Fitting a helical minibinder to an L,D-TPase catalytic domain

A surface built from strands and loops poses a mixed chemical problem for a helical binder. Exposed hydrocarbon lies beside charged side chains and backbone groups that normally bond to water, and the binder must accommodate them all from a fairly rigid frame. Here the surface belongs to an L,D-TPase catalytic domain-containing protein from Alphaproteobacteria, and its partner is a 73-residue minibinder. All structures and binding outcomes are computed rather than measured, and may be mistaken.

Target sequence: MIFTATSDGRIDIAGREAACVLGRSGVLPAADKREGDGASPLGVWPLRRVLYRPDREAPPATGLPVVALKPDDGWCDAPGDPAYNRPVRLPYPASAEQMWREDRVYDLVVILGHNDDPPVSPMGSAIFLHLVQPDRSATAGCVAVSREDMLDLLARARPGDALAILPATPL

Starting binder sequence: NDADEAANALLSPAERRERRRLFREFFRRMFRESGNERDYEILMAGTTDDEPDPDADRMMNRYGGFVLSYLAR

The predicted pose of the binder on its target:
Amino acid sequence: MIFTATSDGRIDIAGREAACVLGRSGVLPAADKREGDGASPLGVWPLRRVLYRPDREAPPATGLPVVALKPDDGWCDAPGDPAYNRPVRLPYPASAEQMWREDRVYDLVVILGHNDDPPVSPMGSAIFLHLVQPDRSATAGCVAVSREDMLDLLARARPGDALAILPATPL
Amino acid sequence: NDADEAANALLSPAERRERRRLFREFFRRMFRESGNERDYEILMAGTTDDEPDPDADRMMNRYGGFVLSYLAR
Repeated sequence: MIFTATSDGRIDIAGREAACVLGRSGVLPAADKREGDGASPLGVWPLRRVLYRPDREAPPATGLPVVALKPDDGWCDAPGDPAYNRPVRLPYPASAEQMWREDRVYDLVVILGHNDDPPVSPMGSAIFLHLVQPDRSATAGCVAVSREDMLDLLARARPGDALAILPATPL
Repeated sequence: NDADEAANALLSPAERRERRRLFREFFRRMFRESGNERDYEILMAGTTDDEPDPDADRMMNRYGGFVLSYLAR
């Protein structure tokens, strides 16, 4: 199954249309994307696995691989680093985001197959499908949905399924 | 959904088959250009243009202009 997010902030979940938010800079072709540009990459991105906060969430019902987050889980976003766009343990000597956040946006987070096989610096890192902020603010390039819509998507998702990010209108 | 089924009912069997072929070619190219061609083969394993595919029908109904423009490049 292919779940489809469009640049107008809509996502198709098995024929049901829901809201999403995307990068604050809109969408870019994946080849034009660079680390820190604030854009969501146009393309088709496999759903690799879901990470969850075991202190806040039960393991989600899904066909995807499920991994519990730990407080020292990081994700390297430092261009040129050997672990660029890969999970690391914190503390880490290069720039890495903390996956165990104070907010709730990574209470459920899907790792996407964007720039991951192998990662190429500086073509972008840490592009996930995650939960919206309470104010539904735009992301730095991720796609975000409500908790309810994330659980519905996960319940349908199987290995090999993907998130397509498309423009709202033809290019 | 019902709108997608109504739109598909206006198409011949040959037209529906061609739309499924275009859908499969579009995603094959997108997966390849995204560096994920192996994942396309996993996703599309055991599928054909001859079988009903509600995902293909929905995508072509909603995004067919983008699909055709992309494939023409």

In the starting model, binder helix 2 lays F27, M30, F31 and S34 against a target patch that includes I2, V44 and W45. Helix 3 brings N36 and D39 to target P46 and R48, and L43 to target I2. Helix 4 pairs R58 and R62 with target D12 and sets Y63 and F66 against target L166. Each candidate makes one change to the reference, the best binder so far, and scoring above it means better predicted binding.

1. S34->Q, in helix 2, scores above the starting design. Serine rests against target W45; glutamine keeps that contact and also forms a hydrogen bond to the backbone of target V44. Its longer reach probably accounts for the gain. Elsewhere, binder F23 meets target I2, while binder N36 loses its packing against target P46. This candidate becomes the reference.

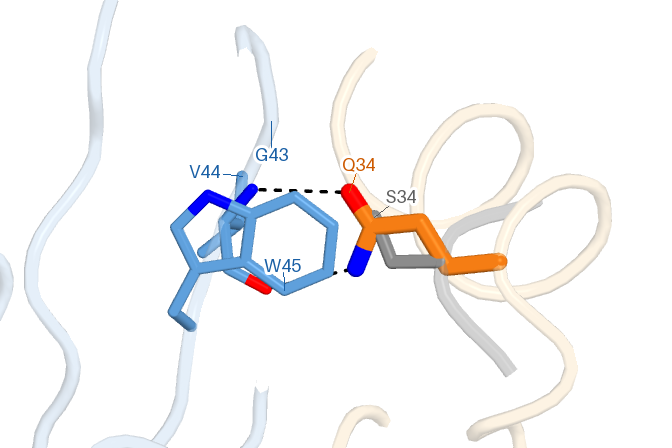
S34->Q beside target G43, V44 and W45, with the old side chain gray, the new one orange and target residues blue. Throughout, dashed lines are the polar contacts of just the one model drawn; the text goes by what most predictions agree on, which may be fewer bonds.

2. With L43->I, in helix 3, the candidate scores far below the reference. Leucine lies against target I2, but the isoleucine variant cannot be placed reliably on the target, so there are no new contacts to interpret. Moving the side chain's branch closer to the backbone may spoil the fit or strain the helix. L43 stays.

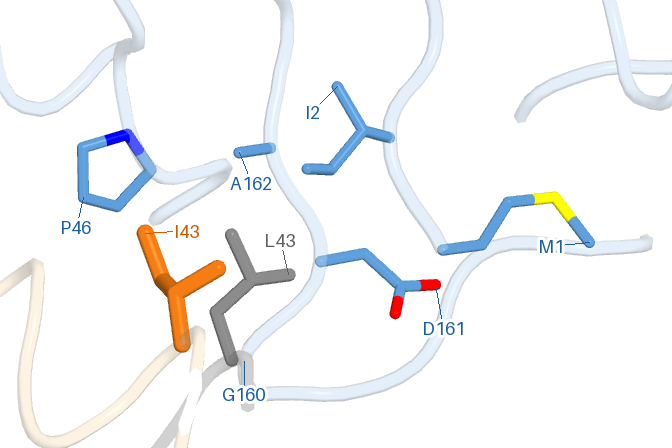
L43->I with target M1, I2, P46 and G160 to A162.

3. F27->I, in helix 2, scores far above the reference. Phenylalanine spans target I2 and V44, whereas isoleucine touches only I2. Meanwhile binder D55, in helix 4, gains both packing against target I2 and a hydrogen bond to its backbone. A plausible reading is that a smaller hydrophobic group lets neighboring parts of the binder settle onto this strand. The change is carried forward.

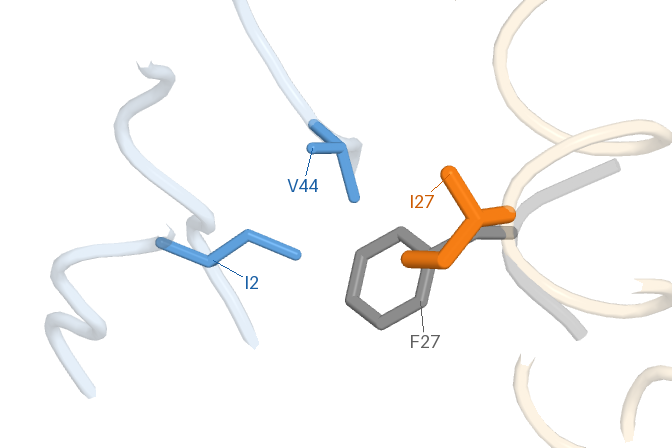
F27->I next to target I2 and V44.

4. The helix 3 change N36->F scores far below the reference. Asparagine only grazes target W45, R48, G113 and D116 here, and the new ring presses against target P46, G113 and D117. Although other packing is gained, binder Q34 loses its hydrogen bond to target V44 and binder D55 its packing on target I2. The bulky ring seems to disturb interactions worth more than those it adds, and N36 is retained.

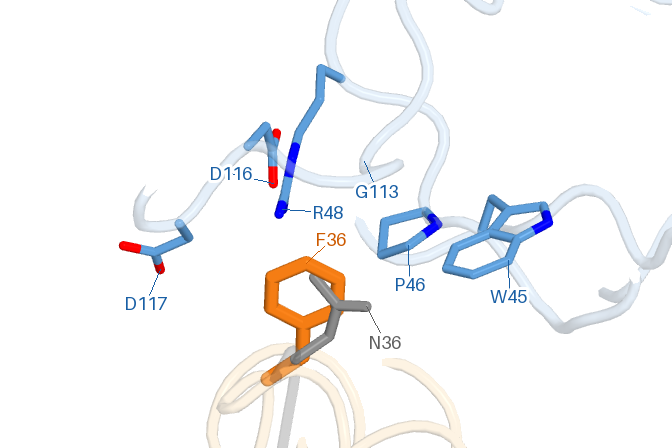
N36->F among target W45, P46, R48, G113, D116 and D117.

5. I27->Q puts the candidate far below the reference. Isoleucine covers target I2, and with glutamine the model finds no dependable binding arrangement. The explanation therefore rests on chemistry alone: both phenylalanine and isoleucine offer a nonpolar partner to target I2, while an amide is likely to be costly to bury there. The reference keeps I27.

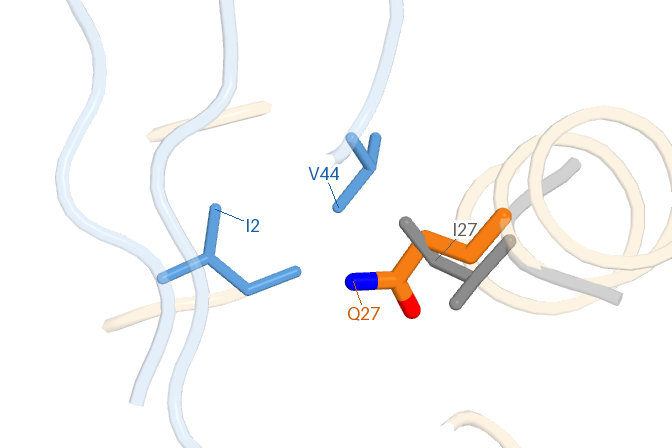
I27->Q with target I2 and V44.

6. F66->L, in helix 4, scores about level with the reference. The ring contacts target L166 and P167; leucine shifts to target P167 and P170, and binder L43 picks up target A162. One nonpolar contact apparently substitutes for another along this proline-containing stretch. With no clear advantage, the change is left behind.

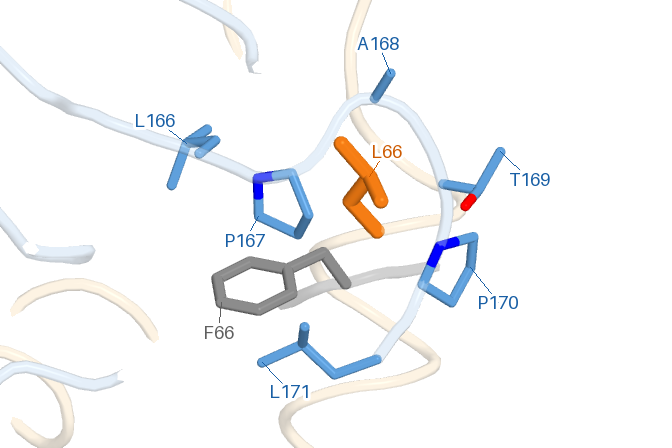
F66->L alongside target residues L166 to L171.

7. The candidate carrying Q34->R scores below the reference. Arginine still leans on target W45 but gives up glutamine's contact with target G43 and the hydrogen bond to the V44 backbone. New contacts between binder L43 and target D161 and A162 do not make up the difference. Length and polarity seem insufficient without the geometry for that bond, so Q34 remains.

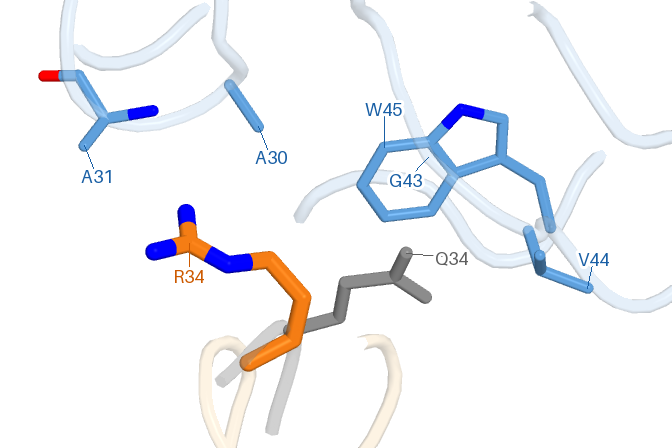
Q34->R near target A30, A31, G43, V44 and W45.

8. F31->M, in helix 2, scores above the reference. Both side chains lie against target V44 and P46, so their contact partners alone do not explain the gain. Flexible methionine may follow this surface more closely than a rigid ring does. Binder L43 also gains target D161 and A162, though the same happens in candidate 7 without an overall benefit. M31 joins the reference.

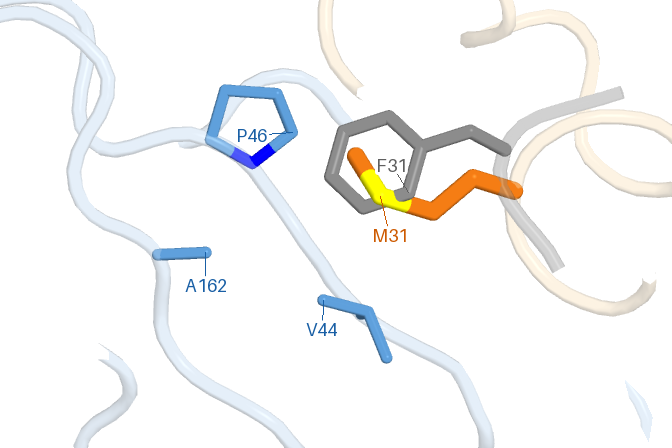
F31->M with target V44, P46 and A162.

9. With Q34->I, the design scores far below the reference. Isoleucine touches target A30, W45, N115 and M123, but its side chain cannot bond to the backbone of target V44. Binder N36 also trades its contacts with target P46 and G113 for a hydrogen bond to target D117. Serine, arginine and isoleucine all lack glutamine's backbone bond, which suggests that it underlies the preference here. Q34 is kept.

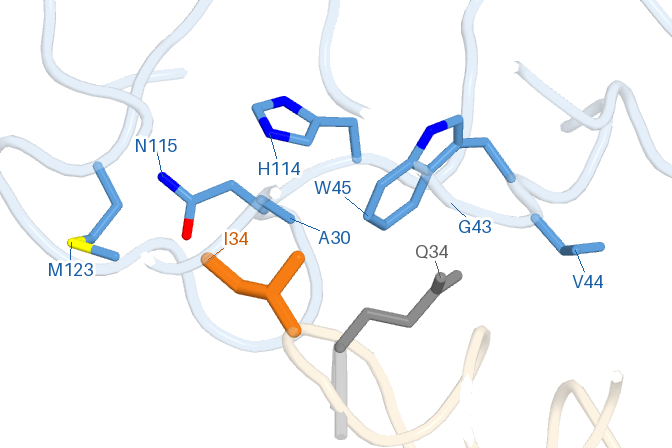
Q34->I among target A30, V44, W45, N115 and M123.

10. D55->P, in helix 4, scores below the reference. Aspartate sits against target M1 and I2 and hydrogen-bonds to the I2 backbone, while proline makes no lasting contact with the target. Losing this attachment is the likely cost, and proline's constrained backbone may also alter the helix. The change is dropped.

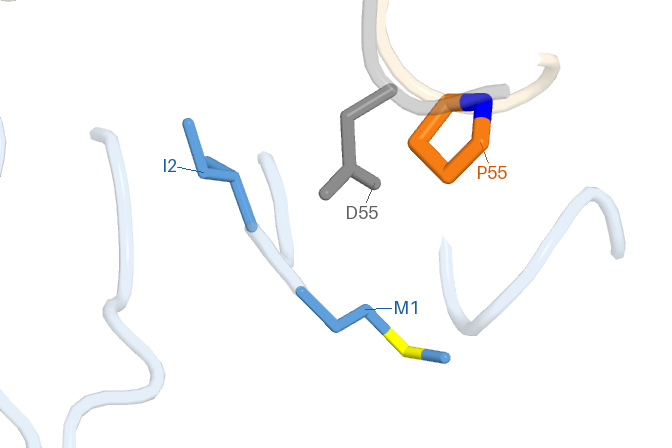
D55->P beside target M1 and I2.

11. I42->T, in helix 3, scores about the same as the reference. Isoleucine merely brushes target G160, and threonine is similarly marginal against target P159 and G160. So little of this position seems buried against the target that a smaller, more polar group makes little difference. I42 stays in place.

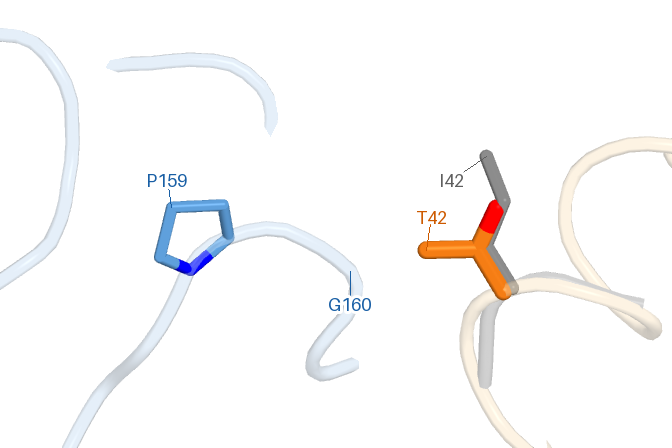
I42->T near target P159 and G160.

12. N1->Y, at the binder's amino terminus, leaves the candidate roughly even with the reference. Asparagine has only a glancing contact with target G15, and tyrosine finds no consistent partner. An aromatic ring presumably adds little when nothing holds it against a surface. The reference is unchanged.

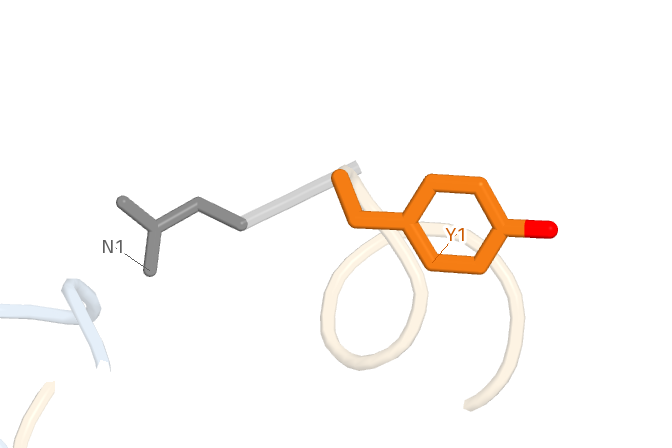
N1->Y, with the old binder laid onto the new pose and no target residue close enough to draw.

13. D39->F, in helix 3, scores below the reference. Aspartate rests on target P46 and forms a salt bridge with target R48. Phenylalanine keeps P46 and reaches target G160 and A162, but cannot pair with the charge. Binder M31 and N36 also lose contact with target P46, and N36 its bond to the target G113 backbone. These losses appear to outweigh the added packing, and D39 is retained.

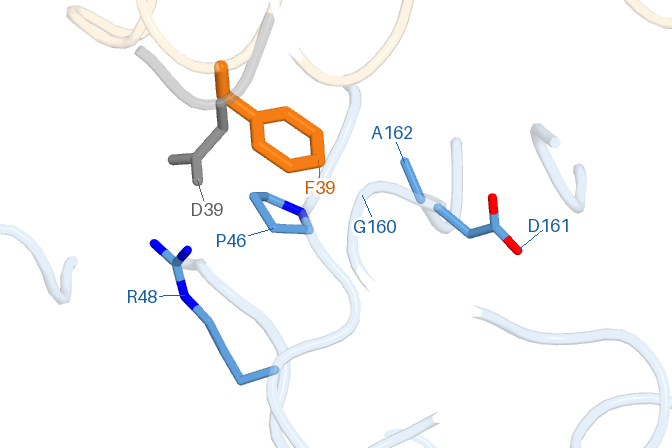
D39->F with target P46, R48 and G160 to A162.

14. The charge reversal R58->E, in helix 4, scores on a par with the reference. Arginine forms a salt bridge with target D12 and touches target A14. Glutamate brings a like charge up against D12, but hydrogen-bonds to the backbone of target G15, while binder Y63 gains a bond to D12. These new bonds may offset the repulsion. R58 remains.

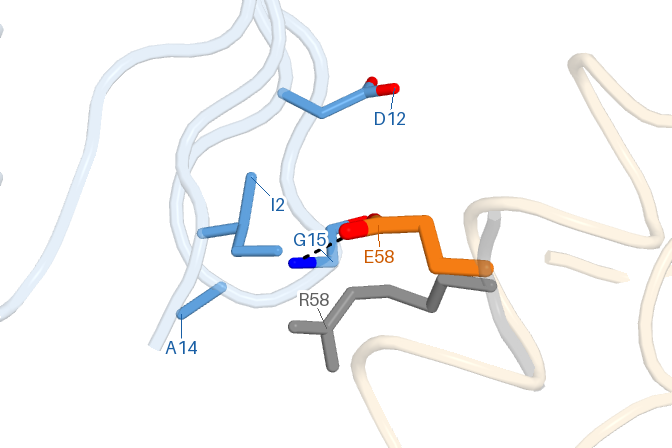
R58->E near target I2, D12, A14 and G15.

15. The D39->W candidate scores far below the reference. Tryptophan lies against target P46 and G160, and the salt bridge to target R48 disappears. A new bridge from binder R38 to target D117 does not rescue the design. Both aromatic replacements fare worse than aspartate, suggesting that this position suits a small side chain that can pair with target R48. The reference keeps D39.

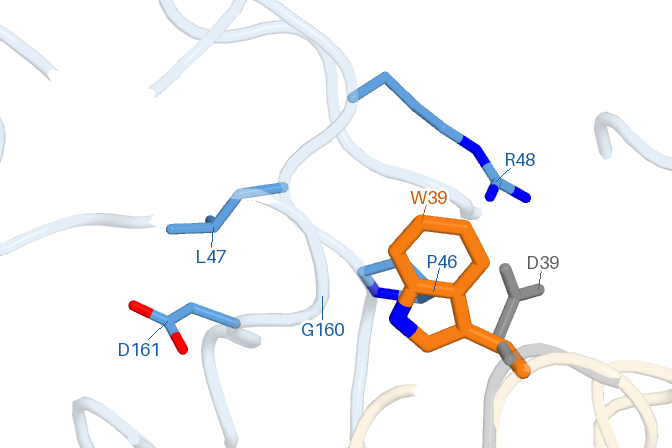
D39->W among target P46, L47, R48, G160 and D161.

16. Y63->Q, in helix 4, scores above the reference. Tyrosine contacts target T4, T6 and L166, and glutamine keeps only T6 and L166. No new interaction explains the gain. A slimmer polar side chain may simply sit more comfortably on this partly polar surface. The change is adopted.

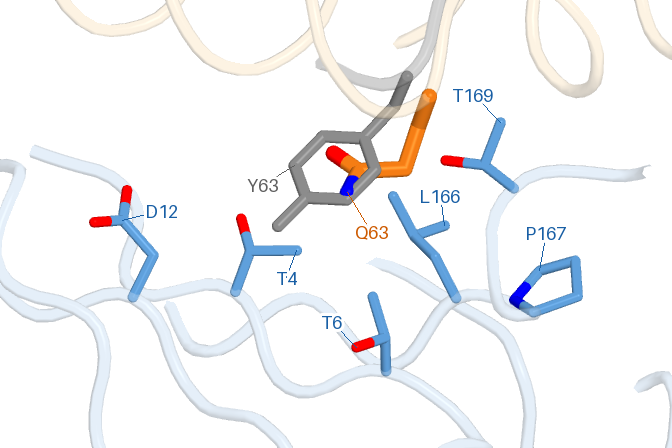
Y63->Q with target T4, T6, D12, L166, P167 and T169.

17. F66->I scores neither clearly above nor below the reference. Phenylalanine's contacts with target L166 and P167 give way to isoleucine's with target P167, T169 and P170. Binder R62 also gains packing and a hydrogen bond at the backbone of target G15. As with leucine, the target loop appears to accept a different nonpolar shape. F66 is kept.

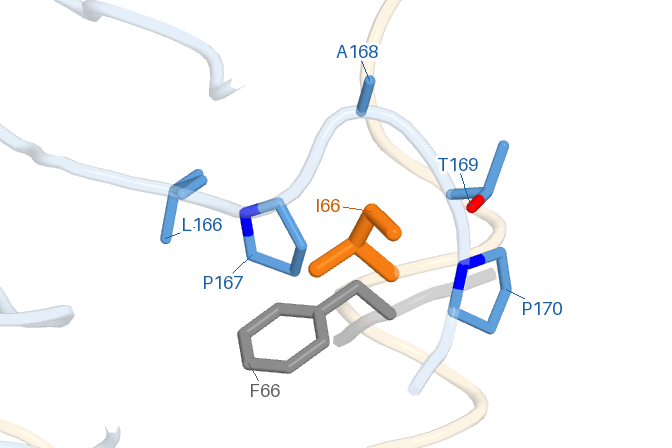
F66->I alongside target residues L166 to P170.

18. R73->Q, at the binder's carboxyl terminus, scores about level with the reference. Neither side chain stays in contact with the target, which probably explains why removing the charge matters so little. The change is not carried forward.

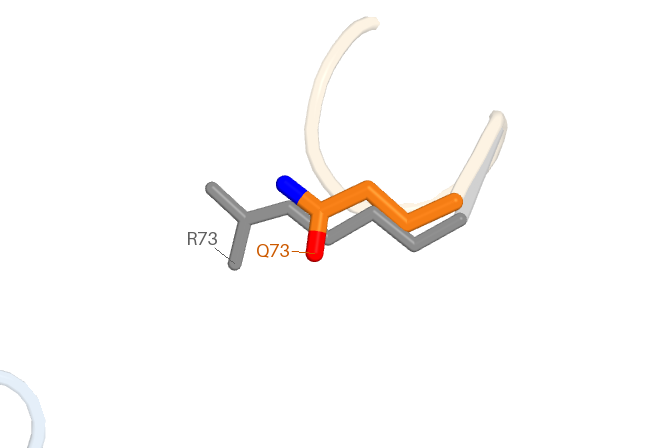
R73->Q, with no target residue near enough to be drawn.

The best design overall is candidate 16, which carries F27->I/F31->M/S34->Q/Y63->Q. It scores far above the starting design, and its interface is predicted with confidence.

Final binder sequence: NDADEAANALLSPAERRERRRLFREFIRRMMREQGNERDYEILMAGTTDDEPDPDADRMMNRQGGFVLSYLAR

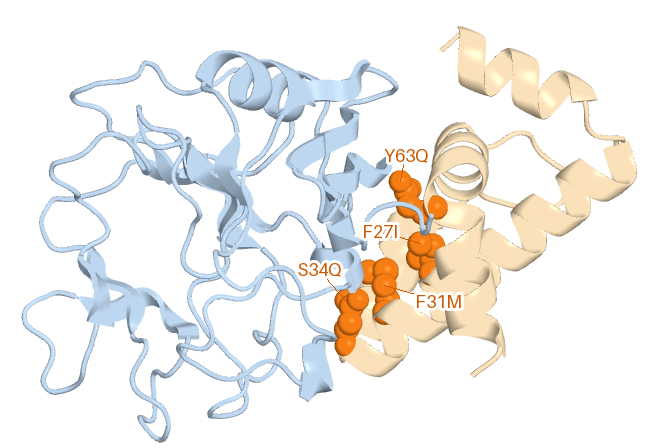
The whole final complex, with the target pale blue, the binder pale orange and side chains that differ from the start as orange spheres.

For this target, the predictions favor nonpolar side chains of moderate size over target I2, V44 and P46. Isoleucine at binder position 27 and methionine at 31 are each preferred to phenylalanine, and leucine at 43 is strongly preferred to its isomer. Around that patch they favor precisely placed polar groups: binder Q34 bonding to the backbone of target V44, D55 to the backbone of target I2, N36 to the backbone of target G113, and D39 pairing with target R48. Glutamine is preferred to tyrosine at binder position 63, against target T6 and L166.

The models allow more freedom at binder positions 42 and 58 and at the chain ends, and position 66 accepts each nonpolar residue tried. They disfavor glutamine at 27, isoleucine at 43, arginine or isoleucine at 34, proline at 55 and aromatic bulk at 36 or 39. On this surface, extra hydrophobic contact is not expected to improve binding when it displaces a well-placed polar interaction.